# Side-chain replacements in a nanobody against a GIY-YIG domain protein

The starting design is a nanobody (VHH) that lays its CDR3 loop and neighbouring framework against a GIY-YIG domain-containing protein from the TACK group.

Target: MPYYVYIIQCEGNSFYTGYTRNLNSRMRLHLNGKGARYTKMHRPEKVVYTEELGSIAEAMKREKQIKRLTHCQKLRLAKSQTRLKQHSRKAKIYRDPAQM

Starting nanobody: QVQLQESGGGLVQAGGSLRLSCAASGRNLSTDSMGWYRQAPGKEREFVATITGGGSTNYADSVKGRFTISRDNAKNTVYLQMNSLKPEDTAVYYCAALVVHPSTTPGSRYVMTFYWGQGTQVTVSS

Computed backbone of the complex, before any changes:
Amino acid sequence: MPYYVYIIQCEGNSFYTGYTRNLNSRMRLHLNGKGARYTKMHRPEKVVYTEELGSIAEAMKREKQIKRLTHCQKLRLAKSQTRLKQHSRKAKIYRDPAQM
Amino acid sequence: QVQLQESGGGLVQAGGSLRLSCAASGRNLSTDSMGWYRQAPGKEREFVATITGGGSTNYADSVKGRFTISRDNAKNTVYLQMNSLKPEDTAVYYCAALVVHPSTTPGSRYVMTFYWGQGTQVTVSS
Repeated sequence: MPYYVYIIQCEGNSFYTGYTRNLNSRMRLHLNGKGARYTKMHRPEKVVYTEELGSIAEAMKREKQIKRLTHCQKLRLAKSQTRLKQHSRKAKIYRDPAQM
Repeated sequence: QVQLQESGGGLVQAGGSLRLSCAASGRNLSTDSMGWYRQAPGKEREFVATITGGGSTNYADSVKGRFTISRDNAKNTVYLQMNSLKPEDTAVYYCAALVVHPSTTPGSRYVMTFYWGQGTQVTVSS
């Protein structure tokens, strides 16, 4: 079973980073205000980045790497995934519906 | 793409009832999770109720037994029936939806977006 690292764009142009085994159920928790204190306080707007990883250890490491990025670096990361439609990562990619 | 419009808010005396509506447009949301949230001035946003595409409901403890969420898929609308209202229920109430779009683009992927309405004011006076 794969793990996923994700970035949610929240109100105020802020970003939240997390990881999960199930993106759909985790996003429902964020909708219910039970996913994280940050997304309870800053309403989520869209999932702008997802990355599939093979283990919890890889997902935790990747989450920490992404959390250290600046806002601008997170924005670039999210935009680069939009350009990588069918490319090499072989992971399911979640992107902004407005770009479809 | 998806727009949510709340209605039904207003001023009501304690003990009274109101029914909020959230009409969705741009997409049929019958299979998506939808919910209600509220925020009073100076307070954090509070979860109130959700309903899944399959009809399962969940409520905040503070509203259980008084509020009922429901949906009418033919009208693409979600409702919040609020009974036995208290002054502490005073807030702006927001409708929200979590929408998962399967992409039709080659290299198929899911797109996940949270849509929020503009809010409707509920004021409960003693």

In CDR3, L98, M112 and F114 gather around the target's helical M27, while the backbones of M112 and F114 pair with a target strand. From the framework, Y37 and F47 meet target N32, E44 forms a salt bridge with R37, and W116 rests on R43 and P44.

Numbering runs sequentially along each chain, without an antibody scheme. All structures and binding outcomes here are computed predictions, not measurements. Each mutant is built on and compared with the parent, the best design so far.

## 1. V100I

Problem: If we make V100I, do we lose predicted affinity?

Solution: No, it is kept. Valine only grazes target N24, and the longer isoleucine packs against it, but this added contact is not enough to displace the parent.

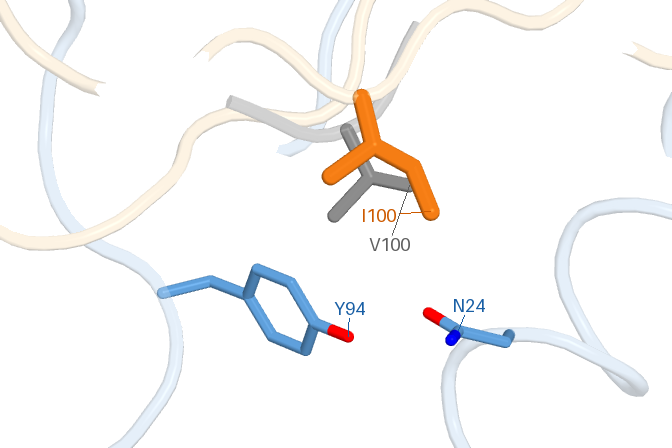
V100I near target N24 and Y94, with the old side chain gray, the new one orange and target residues blue. These views use one predicted model apiece and draw its polar contacts as dashes; only those that persist from model to model count as bonds in the text.

## 2. S33N and L98D

Problem: Is the S33N/L98D mutant expected to bind more strongly?

Solution: No, far more weakly. In the parent, S33 of CDR1 brushes target R28 and L98 lies against M27 and R28. The mutant cannot be placed reliably. Burying a charge at 98 is a plausible cause, though the two replacements are not separated here.

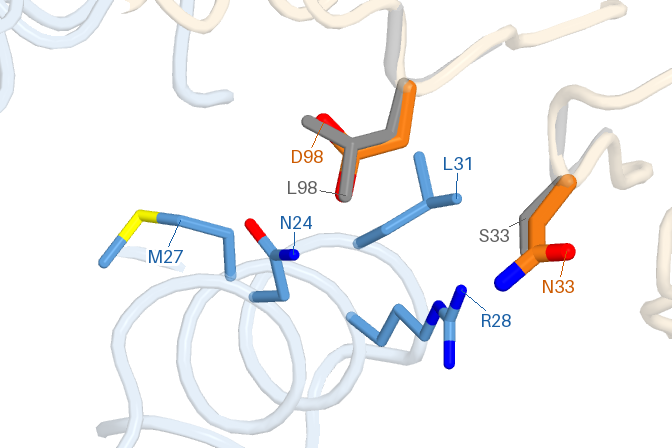
S33N and L98D laid onto the parent's pose, near target M27, R28 and L31.

## 3. F114V

Problem: Is F114V predicted to be the better binder?

Solution: No, it is predicted to be much worse. F114 spans target M27, L31, P44 and E45, and with valine no convincing complex emerges. The smaller side chain probably leaves this largely hydrophobic patch unfilled.

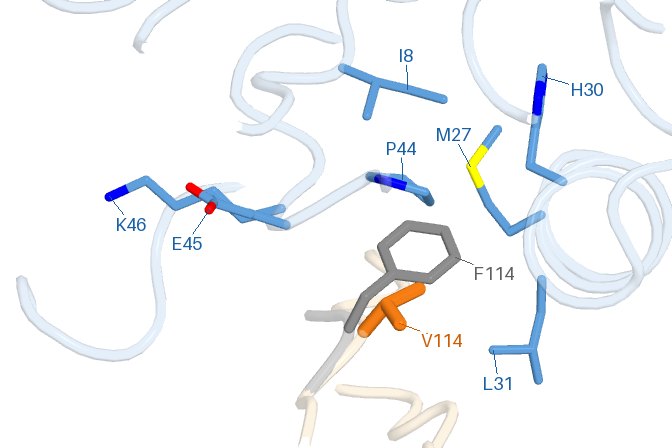
F114V laid onto the parent's pose, near target M27, L31, P44 and E45.

## 4. M112E

Problem: Does M112E cost predicted affinity?

Solution: Yes, it falls sharply. Methionine nestles against target L23, M27, V47 and Y94, whereas the glutamate mutant has no dependable pose. Such greasy neighbours are unlikely to compensate a carboxylate for losing its water.

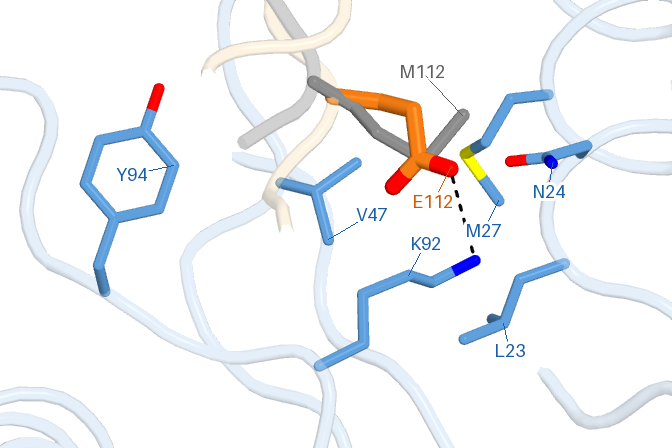
M112E beside target L23, M27, V47 and Y94.

## 5. Y110S

Problem: Is Y110S modelled as a stronger binder?

Solution: Yes, stronger, and it becomes the parent. Serine gives up tyrosine's packing on target Y94 and finds no lasting partner. M112 also leaves Y94, while R109 gains a hydrogen bond to target T50. The benefit may be indirect, with the smaller residue letting the loop settle differently.

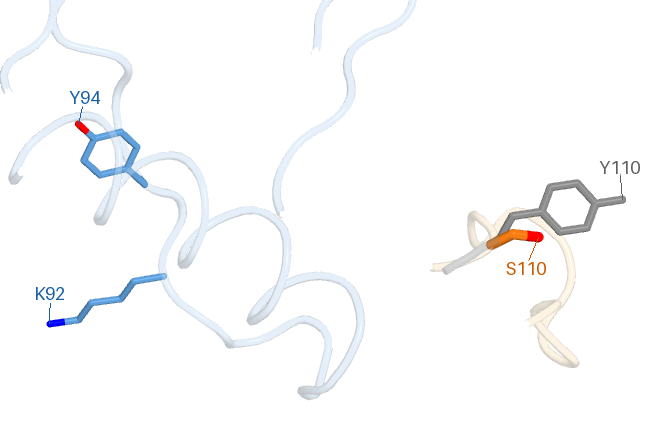
Y110S with target K92 and Y94.

## 6. S33A and R109P

Problem: Is S33A/R109P predicted to beat the parent?

Solution: No, it is predicted to be comparable, so the parent stays. Alanine touches target R28 as serine does. Proline loses arginine's hydrogen bond to target T50, but packs against K85 and removes a positive charge near that lysine. These effects may cancel.

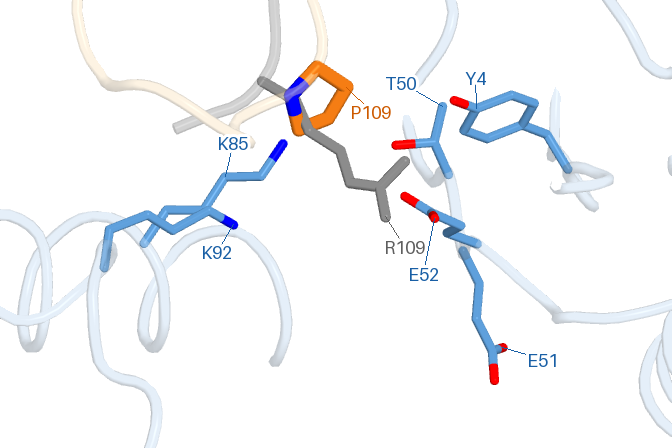
R109P near target T50 and K85.

## 7. S33D

Problem: If we make S33D, does computed affinity drop?

Solution: No, it holds about level, and the parent is retained. Aspartate turns simple packing on target R28 into a salt bridge, while binder R45 stops packing on R43. Surface salt bridges often gain little because water competes for both charges, which may apply here.

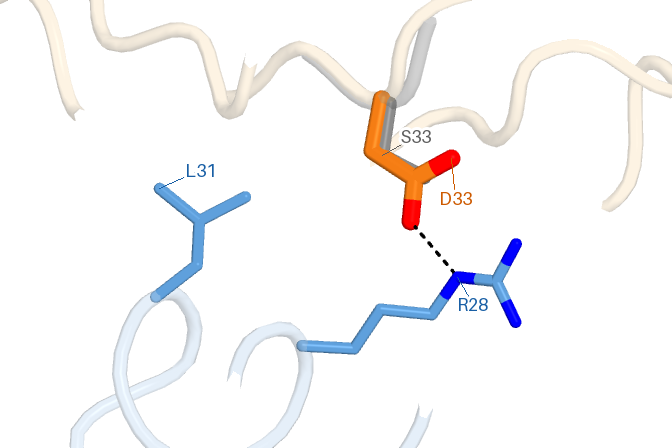
S33D beside target R28 and L31.

## 8. L98E

Problem: Is L98E expected to be a stronger binder?

Solution: No, a far weaker one. Leucine sits against target M27 and R28, but the mutant finds no reliable placement, despite the arginine's opposite charge. Together with mutant 2, this suggests that the site needs nonpolar packing more than an acid.

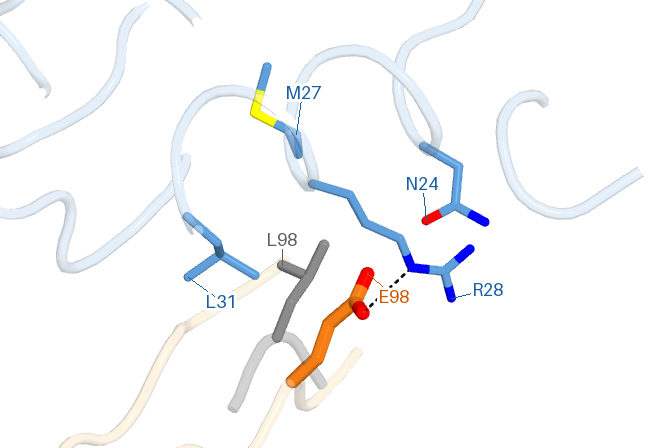
L98E near target M27, R28 and L31.

## 9. M112Y

Problem: Is M112Y predicted to be the better binder here?

Solution: Yes, predicted better, and it is carried forward. Tyrosine keeps the contacts with target L23, M27 and V47, including the backbone pairing, and adds packing and a hydrogen bond to N24. It seems to suit a hydrophobic patch with a polar rim. Elsewhere, binder T50 gains a hydrogen bond to target N32, L98 reaches L31, and R109 reaches Q81.

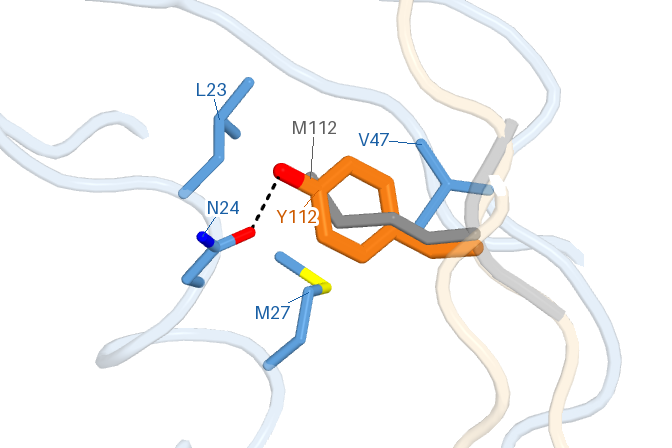
M112Y among target L23, N24, M27 and V47.

## 10. T50S and A97M

Problem: With T50S and A97M in the binder, do we lose predicted affinity?

Solution: No, it is about the same, and neither is adopted. Serine in CDR2 preserves the hydrogen bond to target N32 but sheds threonine's packing on L31 and N32. Methionine, like alanine, only skims L31. Binder E44 regains its salt bridge with R37.

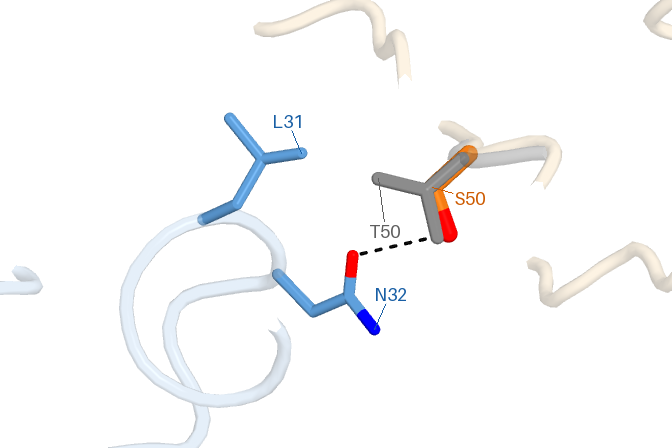
Binder T50S beside target L31 and N32.

## 11. L98I

Problem: Is L98I modelled as binding more tightly?

Solution: No, far more weakly. Isoleucine keeps target M27 and L31 but loses R28. Although binder Y37 gains a hydrogen bond to N32, binder T50 loses its own, and R45 loses a salt bridge with target E11. Both isomers are hydrophobic, so shape is the likely issue: isoleucine branches closer to the backbone.

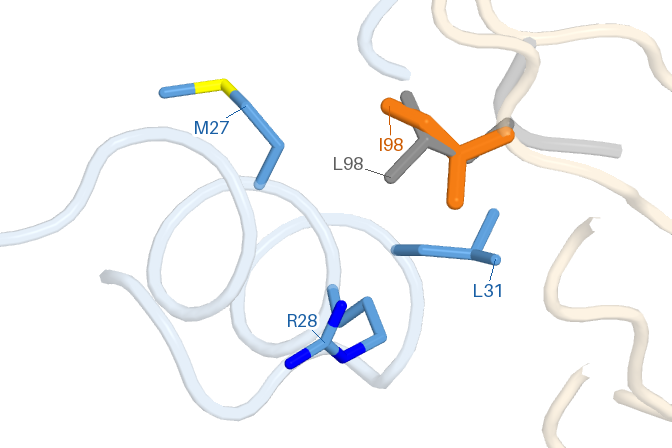
L98I beside target M27, R28 and L31.

## 12. V100I and V111T

Problem: Is V100I/V111T predicted to be the better binder?

Solution: Yes, predicted better, and both replacements enter the parent. I100 packs against target N24, which valine hardly reaches. V111 brushes K46 and K85, and T111 only K85. Threonine may suit these polar surroundings, but V100I was neutral only in an earlier parent, so neither replacement can take sole credit.

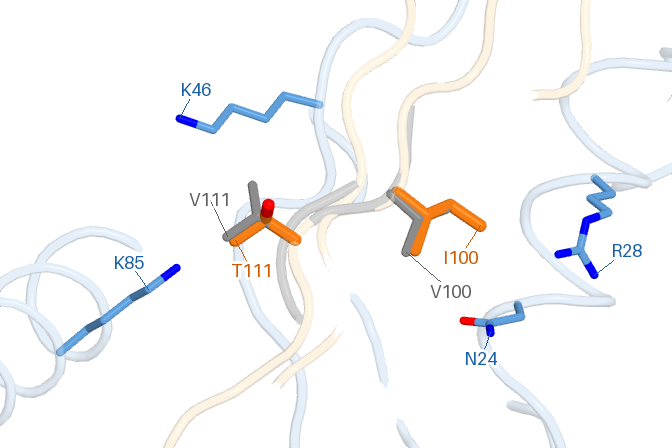
V100I and V111T with target N24, R28, K46 and K85.

## 13. L98W and T113N

Problem: If we make L98W and T113N, does predicted affinity fall?

Solution: Yes, steeply. Tryptophan retains target M27 and R28 but loses L31, while position 113 stays marginal to E45 and K46. The nanobody shifts, and despite some new polar contacts, Y37 loses its hydrogen bonds to the target backbone and R45 its bridge to E11. Tryptophan's bulk may be responsible, though T113N could contribute.

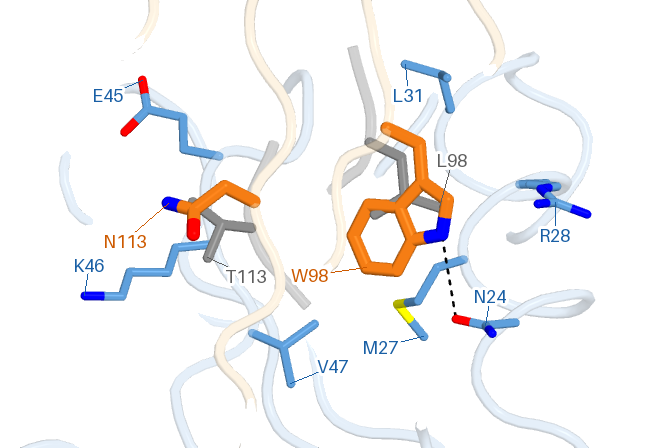
L98W and T113N near target M27, R28, L31, E45 and K46.

## 14. N58Y and T111Y

Problem: Is N58Y/T111Y expected to bind more strongly?

Solution: No, more weakly. Position 58 in CDR2 still grazes target N32 and loses a faint contact with K34, while 111 remains at the fringe of K85. These small changes do not explain the decline.

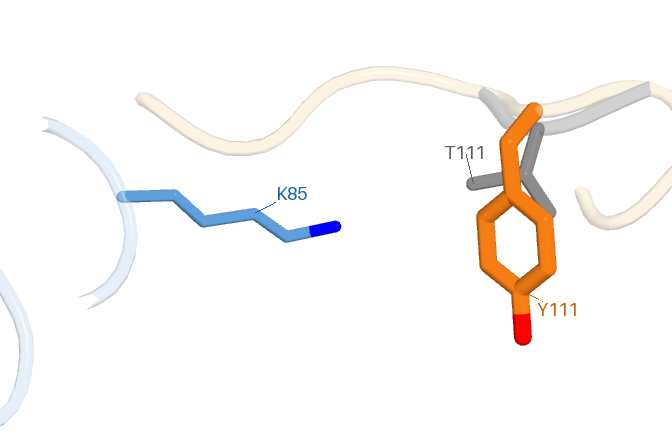
T111Y beside target K85.

## 15. S33N and R109Y

Problem: Is S33N/R109Y predicted to improve on the parent?

Solution: No, it is predicted to be comparable and is set aside. Arginine's hydrogen bonds to target T50 and contact with Q81 give way to tyrosine packing on Y4, T50, E51 and E52, plus a hydrogen bond to the E52 backbone. Position 33 stays peripheral, and framework contacts rearrange. Gains and losses appear to balance.

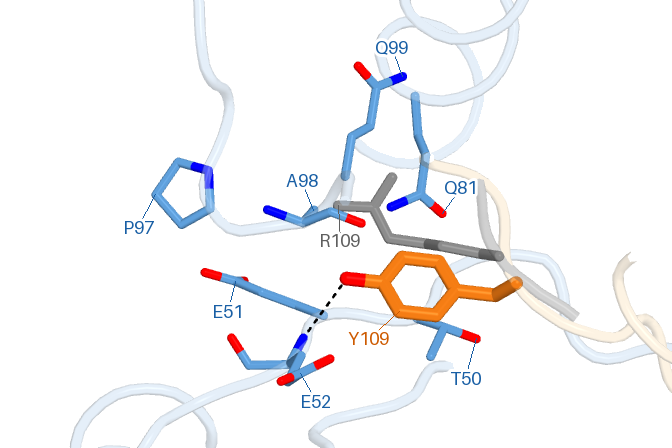
R109Y near target Y4, T50, E51, E52 and Q81.

## 16. Y112D

Problem: Does Y112D lower computed affinity?

Solution: Yes, greatly. Aspartate keeps the packing and backbone pairing with target V47 but loses L23, N24 and M27, and the nanobody shifts. As with M112E, an acid seems ill suited to this patch.

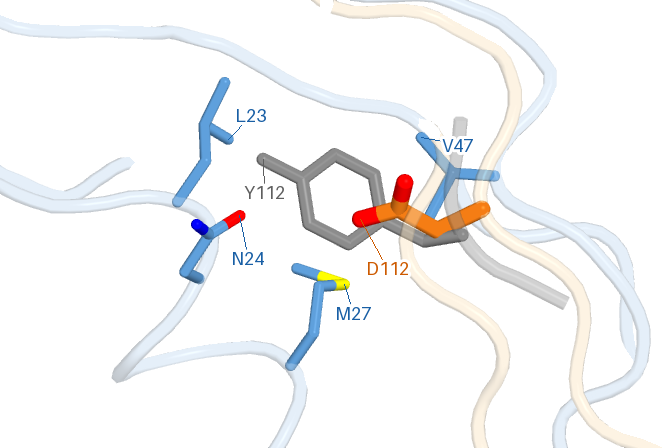
Y112D among target L23, N24, M27 and V47.

## What this target wants

The best design is mutant 12, carrying V100I, Y110S, V111T and M112Y. It is predicted to bind far better than the start, with a confidently modelled interface.

Final nanobody: QVQLQESGGGLVQAGGSLRLSCAASGRNLSTDSMGWYRQAPGKEREFVATITGGGSTNYADSVKGRFTISRDNAKNTVYLQMNSLKPEDTAVYYCAALVIHPSTTPGSRSTYTFYWGQGTQVTVSS

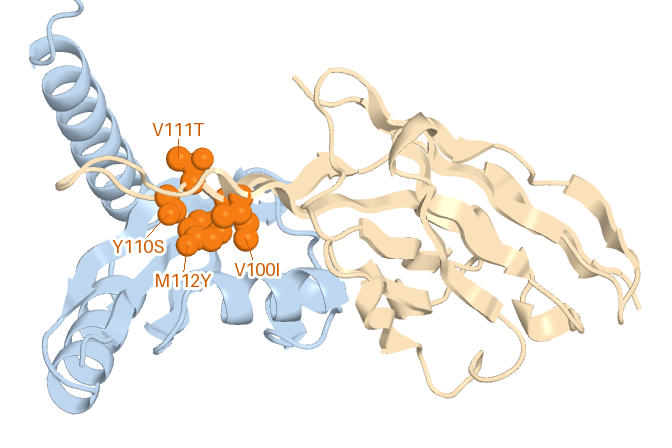
The final complex, with the target pale blue, the binder pale orange and side chains that differ from the start as orange spheres.

The predictions favor a hydrophobic CDR3 core around target M27: leucine at 98, phenylalanine at 114, and tyrosine at 112, which also hydrogen-bonds to target N24. Backbone pairing with target E45 and V47 accompanies this core, and binder Y37, E44, R45, F47, T50 and W116 extend the interface.

At the edge, they favor a small serine at 110 and the pairing of isoleucine at 100 with threonine at 111. Binder positions 33 and 109 accept varied chemistry.

They disfavor acids at 98 or 112, a small side chain at 114, and even isoleucine at 98, as well as the bulkier combinations L98W/T113N and N58Y/T111Y.